The DUF2283 domain-containing protein, a bacterial target, poses a problem of mixed chemistry. The site considered here spreads over strands and loops where acidic side chains mingle with hydrophobic and basic ones, so a binder must cover nonpolar surface without leaving buried charges unpaired.

Target sequence: MDTKLSFKYDREADILYIDRVKPYSEQESEELGDDVIVRLNPQTGEIENLEVLFFSTRLMRKEWFELPIVANLRPA

The binder is a nanobody (VHH), with this starting sequence: EVQLVESGGGLVQPGRSLTLSCAASGFISSPYRMGWYRQAPGKQRELVAAILSGLQLPADSVKGRFTISRDNAKNSIYLQMNSLRPEDTALYYCAALSYETQERYWGQGTQVTVSS

Predicted structure:
Amino acid sequence: MDTKLSFKYDREADILYIDRVKPYSEQESEELGDDVIVRLNPQTGEIENLEVLFFSTRLMRKEWFELPIVANLRPA
Amino acid sequence: EVQLVESGGGLVQPGRSLTLSCAASGFISSPYRMGWYRQAPGKQRELVAAILSGLQLPADSVKGRFTISRDNAKNSIYLQMNSLRPEDTALYYCAALSYETQERYWGQGTQVTVSS
């Protein structure tokens, strides 16, 4: 699995994908609020991907957009 | 391959209701994220409401007025539109999005026109 964090904006669907792993259909979905969806490993419950629906509305806000997660960041 | 057919559009007066239907056909190999999008003349297509794994996510502009639902037995999703306003006038598209490939499938659209 790729440990880098990948970002892709799908303009037509208006979804920002934030992937730690390649998406797969067996992942479980949970909403964390503000239309942020997490995709969880169904066996471990760990966060593998995030999806921000209605992403274009974030571009009109004056405040910072925040992901409701806690992360440890290291350079690859 | 998934094919999507929308129905239920029409001309209605402000304040009235419509229900849009989207029937999916063809090979559906796994759960798809589904949703309703709309495009008004001269505007970009926008997401109106999504349904994924039992989560119903309407756009802020339609919260409290529009409800998305799914009937797995009929392989269909619906958009209940209440308290329609002239700004809801648009061509409404059903979409399906594969979780694995993120490929998108679109219907041909159904026109909703809200005018007095």

Every structure and outcome described here is computed, and none is measured. Residues are numbered sequentially along each chain rather than by an antibody scheme. Each variant is compared with the baseline, meaning the best design up to that point.

## Variant 1: A59I

The edit A59I enlarges the binder's Ala59, a CDR2 residue that rests against target Phe54. The variant scores far below the baseline and is dropped. No reliable binding pose emerges, so the cause can only be inferred: there may be too little room beside Phe54 for a branched side chain.

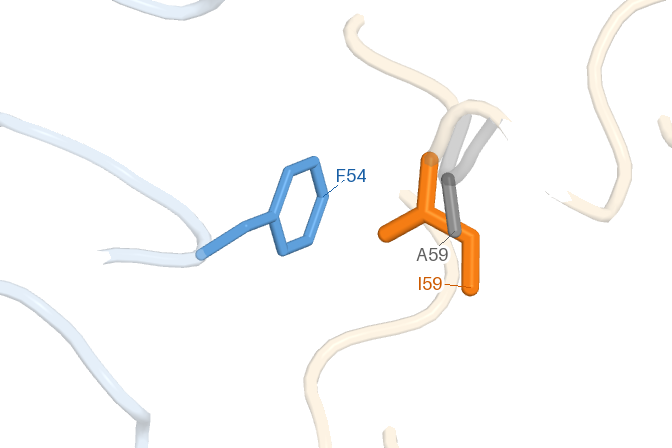
A59I is shown near target Phe54, with the old side chain in gray, the new one in orange and target residues in blue. Dashes in these pictures mark polar contacts in a single prediction; some don't hold up in repeat predictions, and the text doesn't count them.

## Variant 2: L55A

In CDR2, L55A trims a leucine that lies against target Ser29 and Glu30. Predicted binding is essentially unchanged, and leucine stays. Ala55 makes no consistent contact, and binder Glu100 loses its hydrogen bonds to target Ser25. Binder Leu52 now reaches Ser29, which may partly compensate.

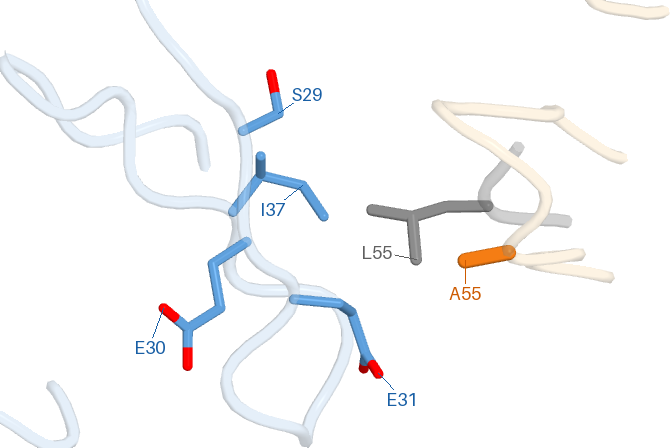
L55A is shown with target Ser29, Glu30, Glu31 and Ile37.

## Variant 3: P58Y

Binder Pro58, in CDR2, only grazes target Phe54, and P58Y replaces it with tyrosine. The edit is predicted to improve binding and enters the baseline. Tyr58 makes equally marginal contact, while binder Leu57 gains contact with target Asp35 and binder Glu100 loses some of its hold on target Ser25. These contacts do not clearly explain the gain, though removing proline may let the backbone settle differently.

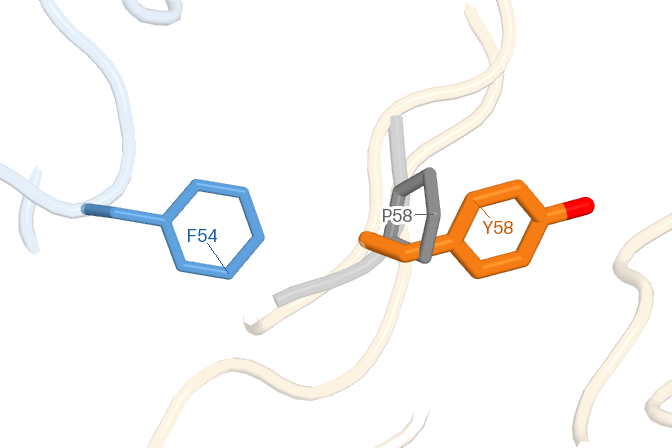
P58Y is shown beside target Phe54.

## Variant 4: Q102E

Q102E puts a negative charge in CDR3, where Gln102 leans on target Tyr17. The variant scores about level with the baseline and is not kept. Glu102 trades the Tyr17 contact for a salt bridge to target Lys8, and binder Glu100 recovers its lost contacts with target Ser25. The gains may merely offset the lost packing and the cost of desolvating a charge.

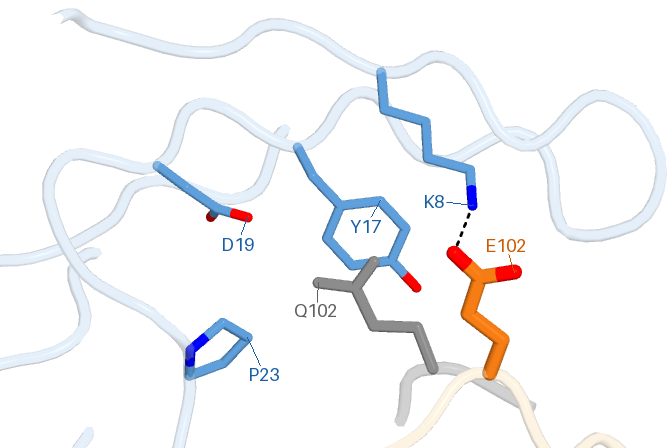
Q102E is shown with target Lys8, Tyr17, Asp19 and Pro23.

## Variant 5: R104Q

Arg104 in CDR3 lies against target Asp10 and Glu12 and forms salt bridges with them. Neutralizing it with R104Q is predicted to impair binding, so arginine stays. Gln104 only brushes target Asp10 and Ala13, and binder Gln102 loses contact with target Tyr17. This acidic target loop probably favors a long, positively charged partner.

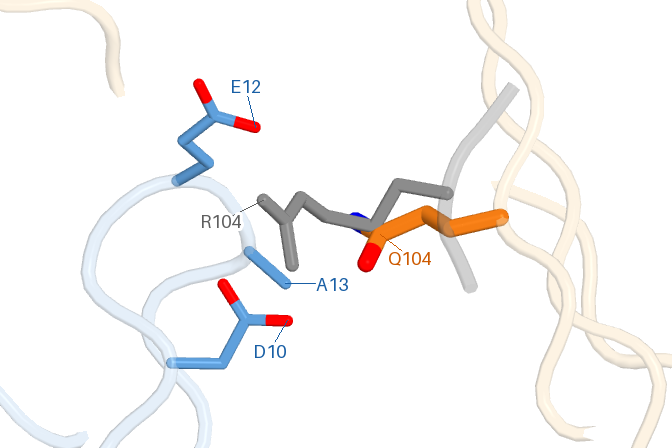
R104Q is shown with target Asp10, Glu12 and Ala13.

## Variant 6: Y99K

Y99K substitutes lysine for the CDR3 tyrosine that sits against target Arg39. This variant scores far below the baseline and is discarded. Lys99 hydrogen-bonds to Arg39 through its backbone, but the packing is gone, and binder Leu55 exchanges target Ser29 for Glu31. Placing a positive charge near the target's arginine is a likely source of the penalty.

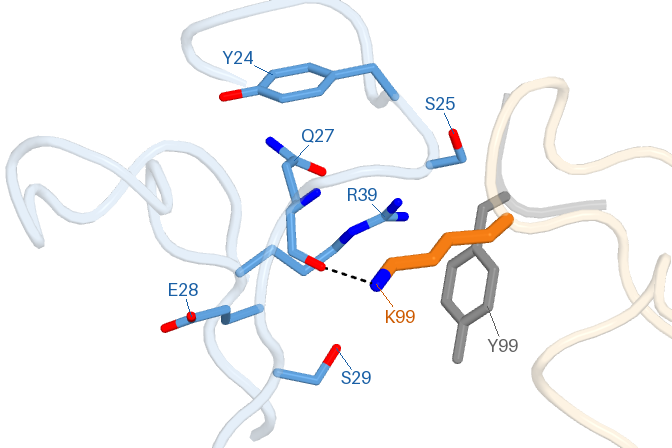
Y99K is shown with target residues including Tyr24, Ser25 and Arg39.

## Variant 7: L57Y

The CDR2 residue Leu57 contacts target Asp35 and Ile37, and L57Y gives it an aromatic ring. The edit is predicted to impair binding severely, and leucine is retained. Tyr57 reaches target Glu31, Ile37 and Leu53, but binder Leu47 loses Leu53, and binder Leu55 loses target Ser29 and Glu30. The larger ring appears to make its contacts at its neighbors' expense.

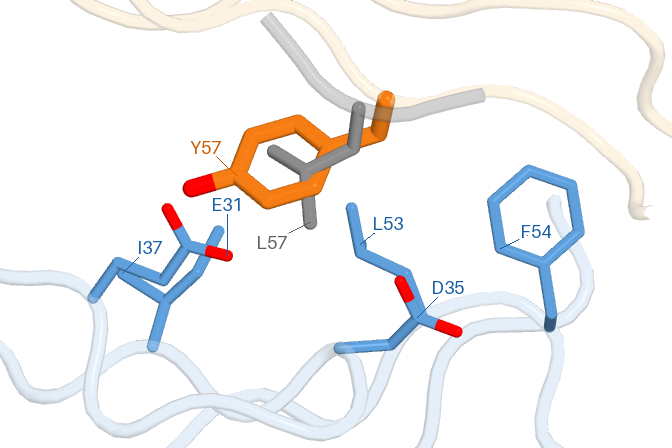
L57Y is shown with target Glu31, Asp35, Ile37, Leu53 and Phe54.

## Variant 8: L55I

L55I moves the branch point of binder Leu55, which touches target Ser29 and Glu30. The variant scores above the baseline, and L55I is carried forward alongside P58Y. Ile55 keeps those contacts and adds target Glu31 and Ile37, while binder Leu57 shifts from target Asp35 to Leu53. Since alanine does about as well as leucine here, the benefit probably comes from isoleucine's particular fit against the strands.

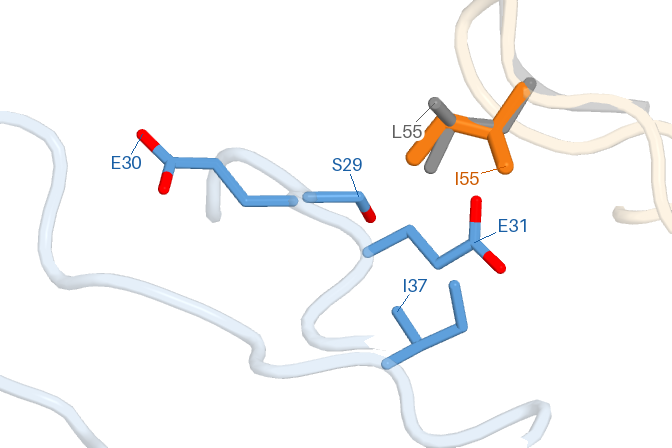
L55I is shown with target Ser29, Glu30, Glu31 and Ile37.

## Variant 9: T101R

Thr101 in CDR3 has no persistent contact with the target, and T101R makes it long and cationic. The edit is predicted to improve binding and joins the baseline. Arg101 lies along target Tyr17 and Pro23 and forms salt bridges with target Asp19 and Glu51. Reaching these acids seems to outweigh the packing that binder Arg104 loses against target Asp10 and Glu12.

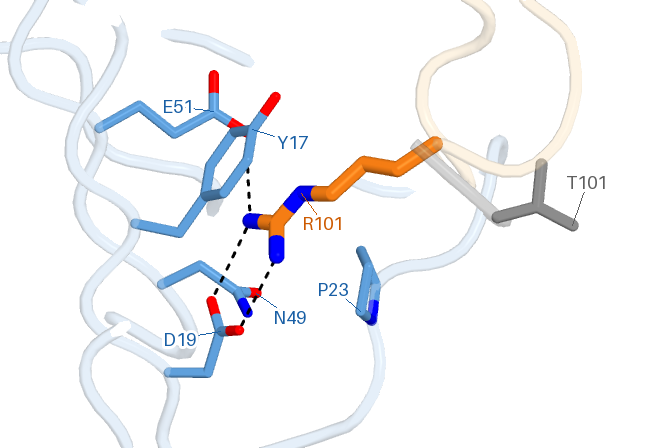
T101R is shown with target Tyr17, Asp19, Pro23, Asn49 and Glu51.

## Variant 10: Y99K

Y99K is now applied to the baseline carrying Ile55 and Arg101, where binder Tyr99 still rests on target Arg39. The result scores below the baseline and is set aside. Lys99 touches target Ser25 and hydrogen-bonds to that residue's backbone, while its own backbone bonds to Arg39. Binder Arg101 also comes close to Arg39, suggesting that crowded positive charge outweighs the new bonds.

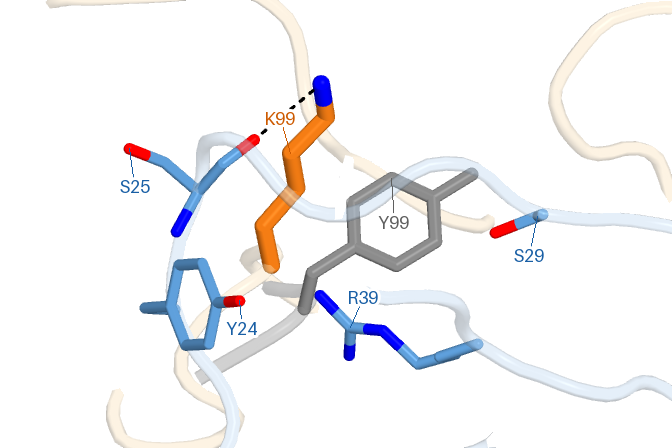
Y99K is shown with target Tyr24, Ser25, Ser29 and Arg39.

## Variant 11: R101I

R101I puts a nonpolar residue in place of the binder arginine that engages target Tyr17, Pro23, Asp19 and Glu51. It is predicted to impair binding and is not adopted. Ile101 finds no lasting contact, although binder Arg104 gains one with target Ala13. Isoleucine presumably lacks both the reach and the charge for this acidic patch.

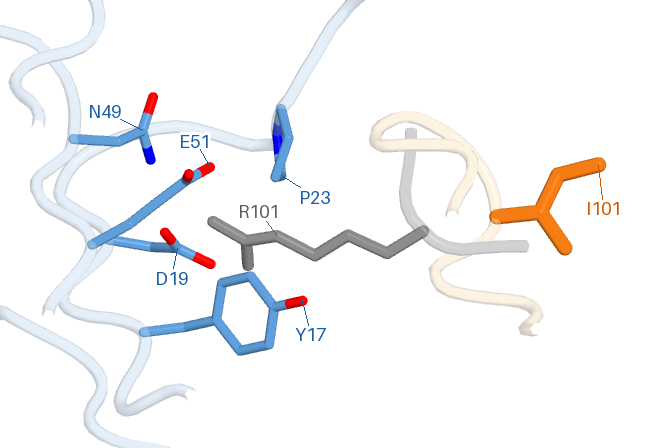
R101I is shown with target Tyr17, Asp19, Pro23, Asn49 and Glu51.

## Variant 12: Q102E

In the current baseline, binder Gln102 has no regular partner on the target. Repeating Q102E here leaves predicted binding about the same, and glutamine stays. Glu102 forms a salt bridge, this time with target Lys22. Neither lysine pairing brings a clear benefit, perhaps because water competes well for these charges.

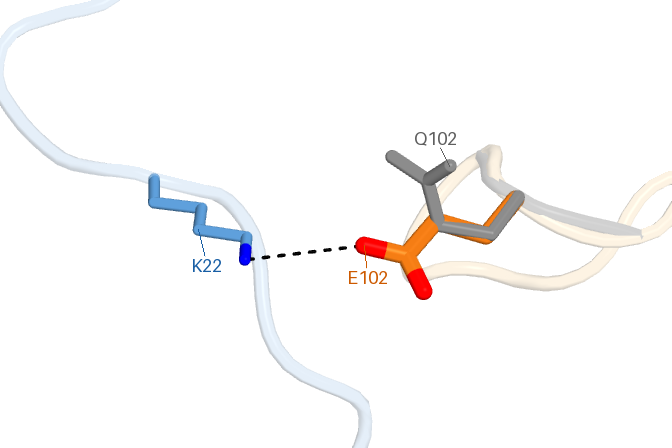
Q102E is shown beside target Lys22.

## Variant 13: Y58W

Y58W enlarges the ring of binder Tyr58, which makes only glancing contact with target Asp35 and Phe54. Tryptophan scores below tyrosine, so the baseline stands. Trp58 merely skims Phe54, and the contacts offer little explanation. The result does suggest that the advantage of tyrosine is not shared by every aromatic residue.

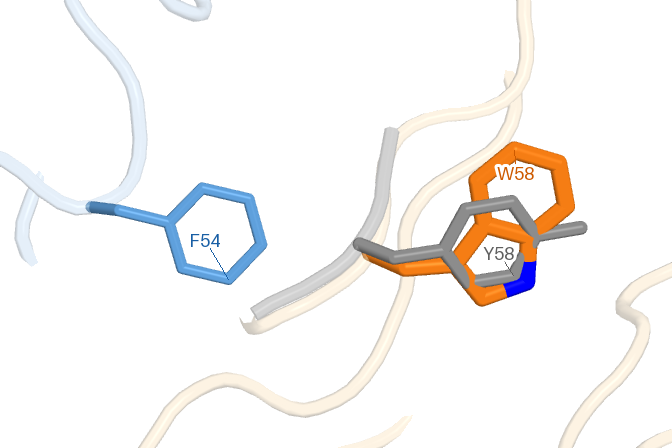
Y58W is shown beside target Phe54.

## Variant 14: R101Y

Binder Arg101 covers target Tyr17 and Pro23 and pairs with Asp19 and Glu51, and R101Y exchanges it for a polar aromatic residue. The variant scores below the baseline and is dropped. Tyr101 contacts target Lys8 and Tyr17 and hydrogen-bonds to Asp19, while binder Arg104 regains packing with target Asp10 and Glu12. These neutral contacts apparently cannot replace the salt bridges.

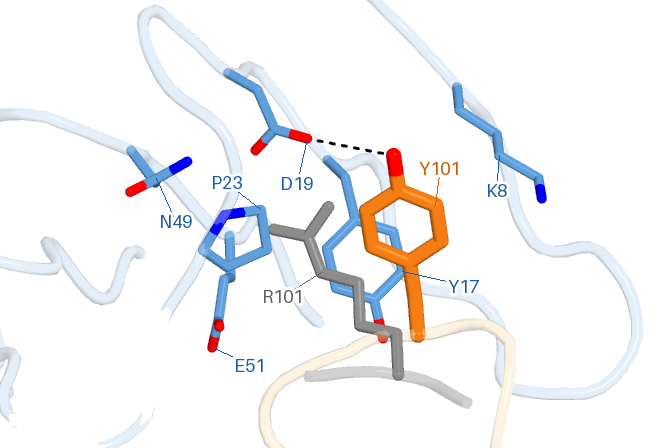
R101Y is shown with target residues including Lys8, Tyr17, Asp19 and Glu51.

## Variant 15: R101K

R101K preserves the positive charge with which binder Arg101 meets target Asp19 and Glu51, beside Tyr17 and Pro23. The edit is predicted to impair binding, and arginine remains. Lys101 holds no stable contact, though binder Arg104 packs against target Asp10 again. Charge alone seems insufficient, and arginine's longer reach and broad guanidinium group may be what lets it span the acids.

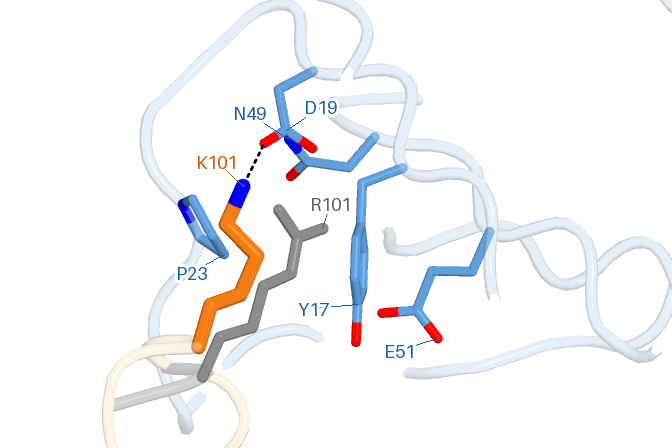
R101K is shown with target Tyr17, Asp19, Pro23, Asn49 and Glu51.

## Variant 16: Y99E

Y99E places an acid where binder Tyr99 meets target Arg39. The variant scores on a par with the baseline, which keeps tyrosine. Glu99 preserves the packing and adds a salt bridge to Arg39, but binder Arg33 now sits near that same positive charge, possibly canceling the benefit. The contrast with lysine suggests that this position tolerates negative charge much better than positive.

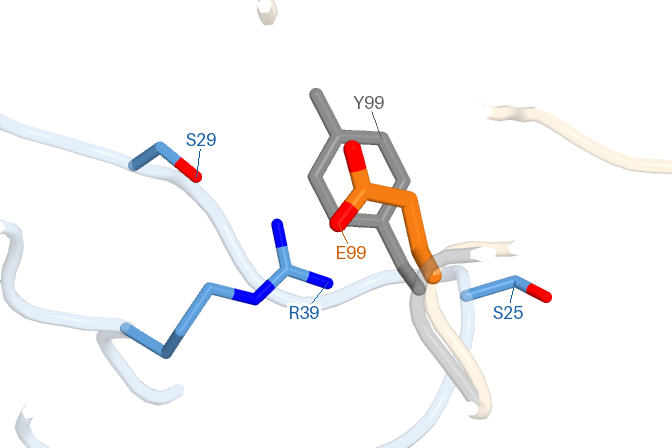
Y99E is shown with target Ser25, Ser29 and Arg39.

## The resulting design and the target's preferences

The best design overall carries L55I, P58Y and T101R. It scores far above the starting nanobody, and its interface is predicted with confidence.

Final sequence: EVQLVESGGGLVQPGRSLTLSCAASGFISSPYRMGWYRQAPGKQRELVAAILSGIQLYADSVKGRFTISRDNAKNSIYLQMNSLRPEDTALYYCAALSYERQERYWGQGTQVTVSS

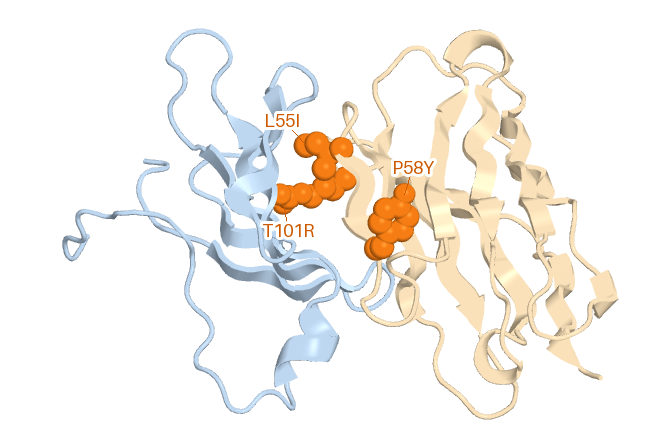
The whole final complex is shown with the target in pale blue, the binder in pale orange and the side chains changed by L55I, P58Y and T101R as orange spheres.

The predictions favor arginines facing the target's acids. Binder Arg101 pairs with target Asp19 and Glu51 and is preferred to threonine, isoleucine, tyrosine and lysine. Binder Arg104 pairs with target Asp10 and Glu12 and is preferred to glutamine. Binder Arg33 also pairs with Glu51, while binder Tyr37, Glu100 and Trp106 hydrogen-bond to target Ala13, Ser25 and Glu12, respectively, although no variant tests these positions.

Around target Ile37, Leu53 and Phe54, the models favor closely fitted aliphatic side chains: binder Ile55, Leu57 and a small Ala59, alongside the untested Leu47 and Leu52. Tyrosine is preferred at binder position 58, for reasons the contacts leave open. Opposite target Arg39, binder position 99 accepts tyrosine or glutamate, and an added salt bridge there or at position 102 brings no clear predicted gain. The predictions argue against extra bulk at binder positions 57 and 59, tryptophan at 58, lysine at 99, and giving up the arginine at 101 or 104.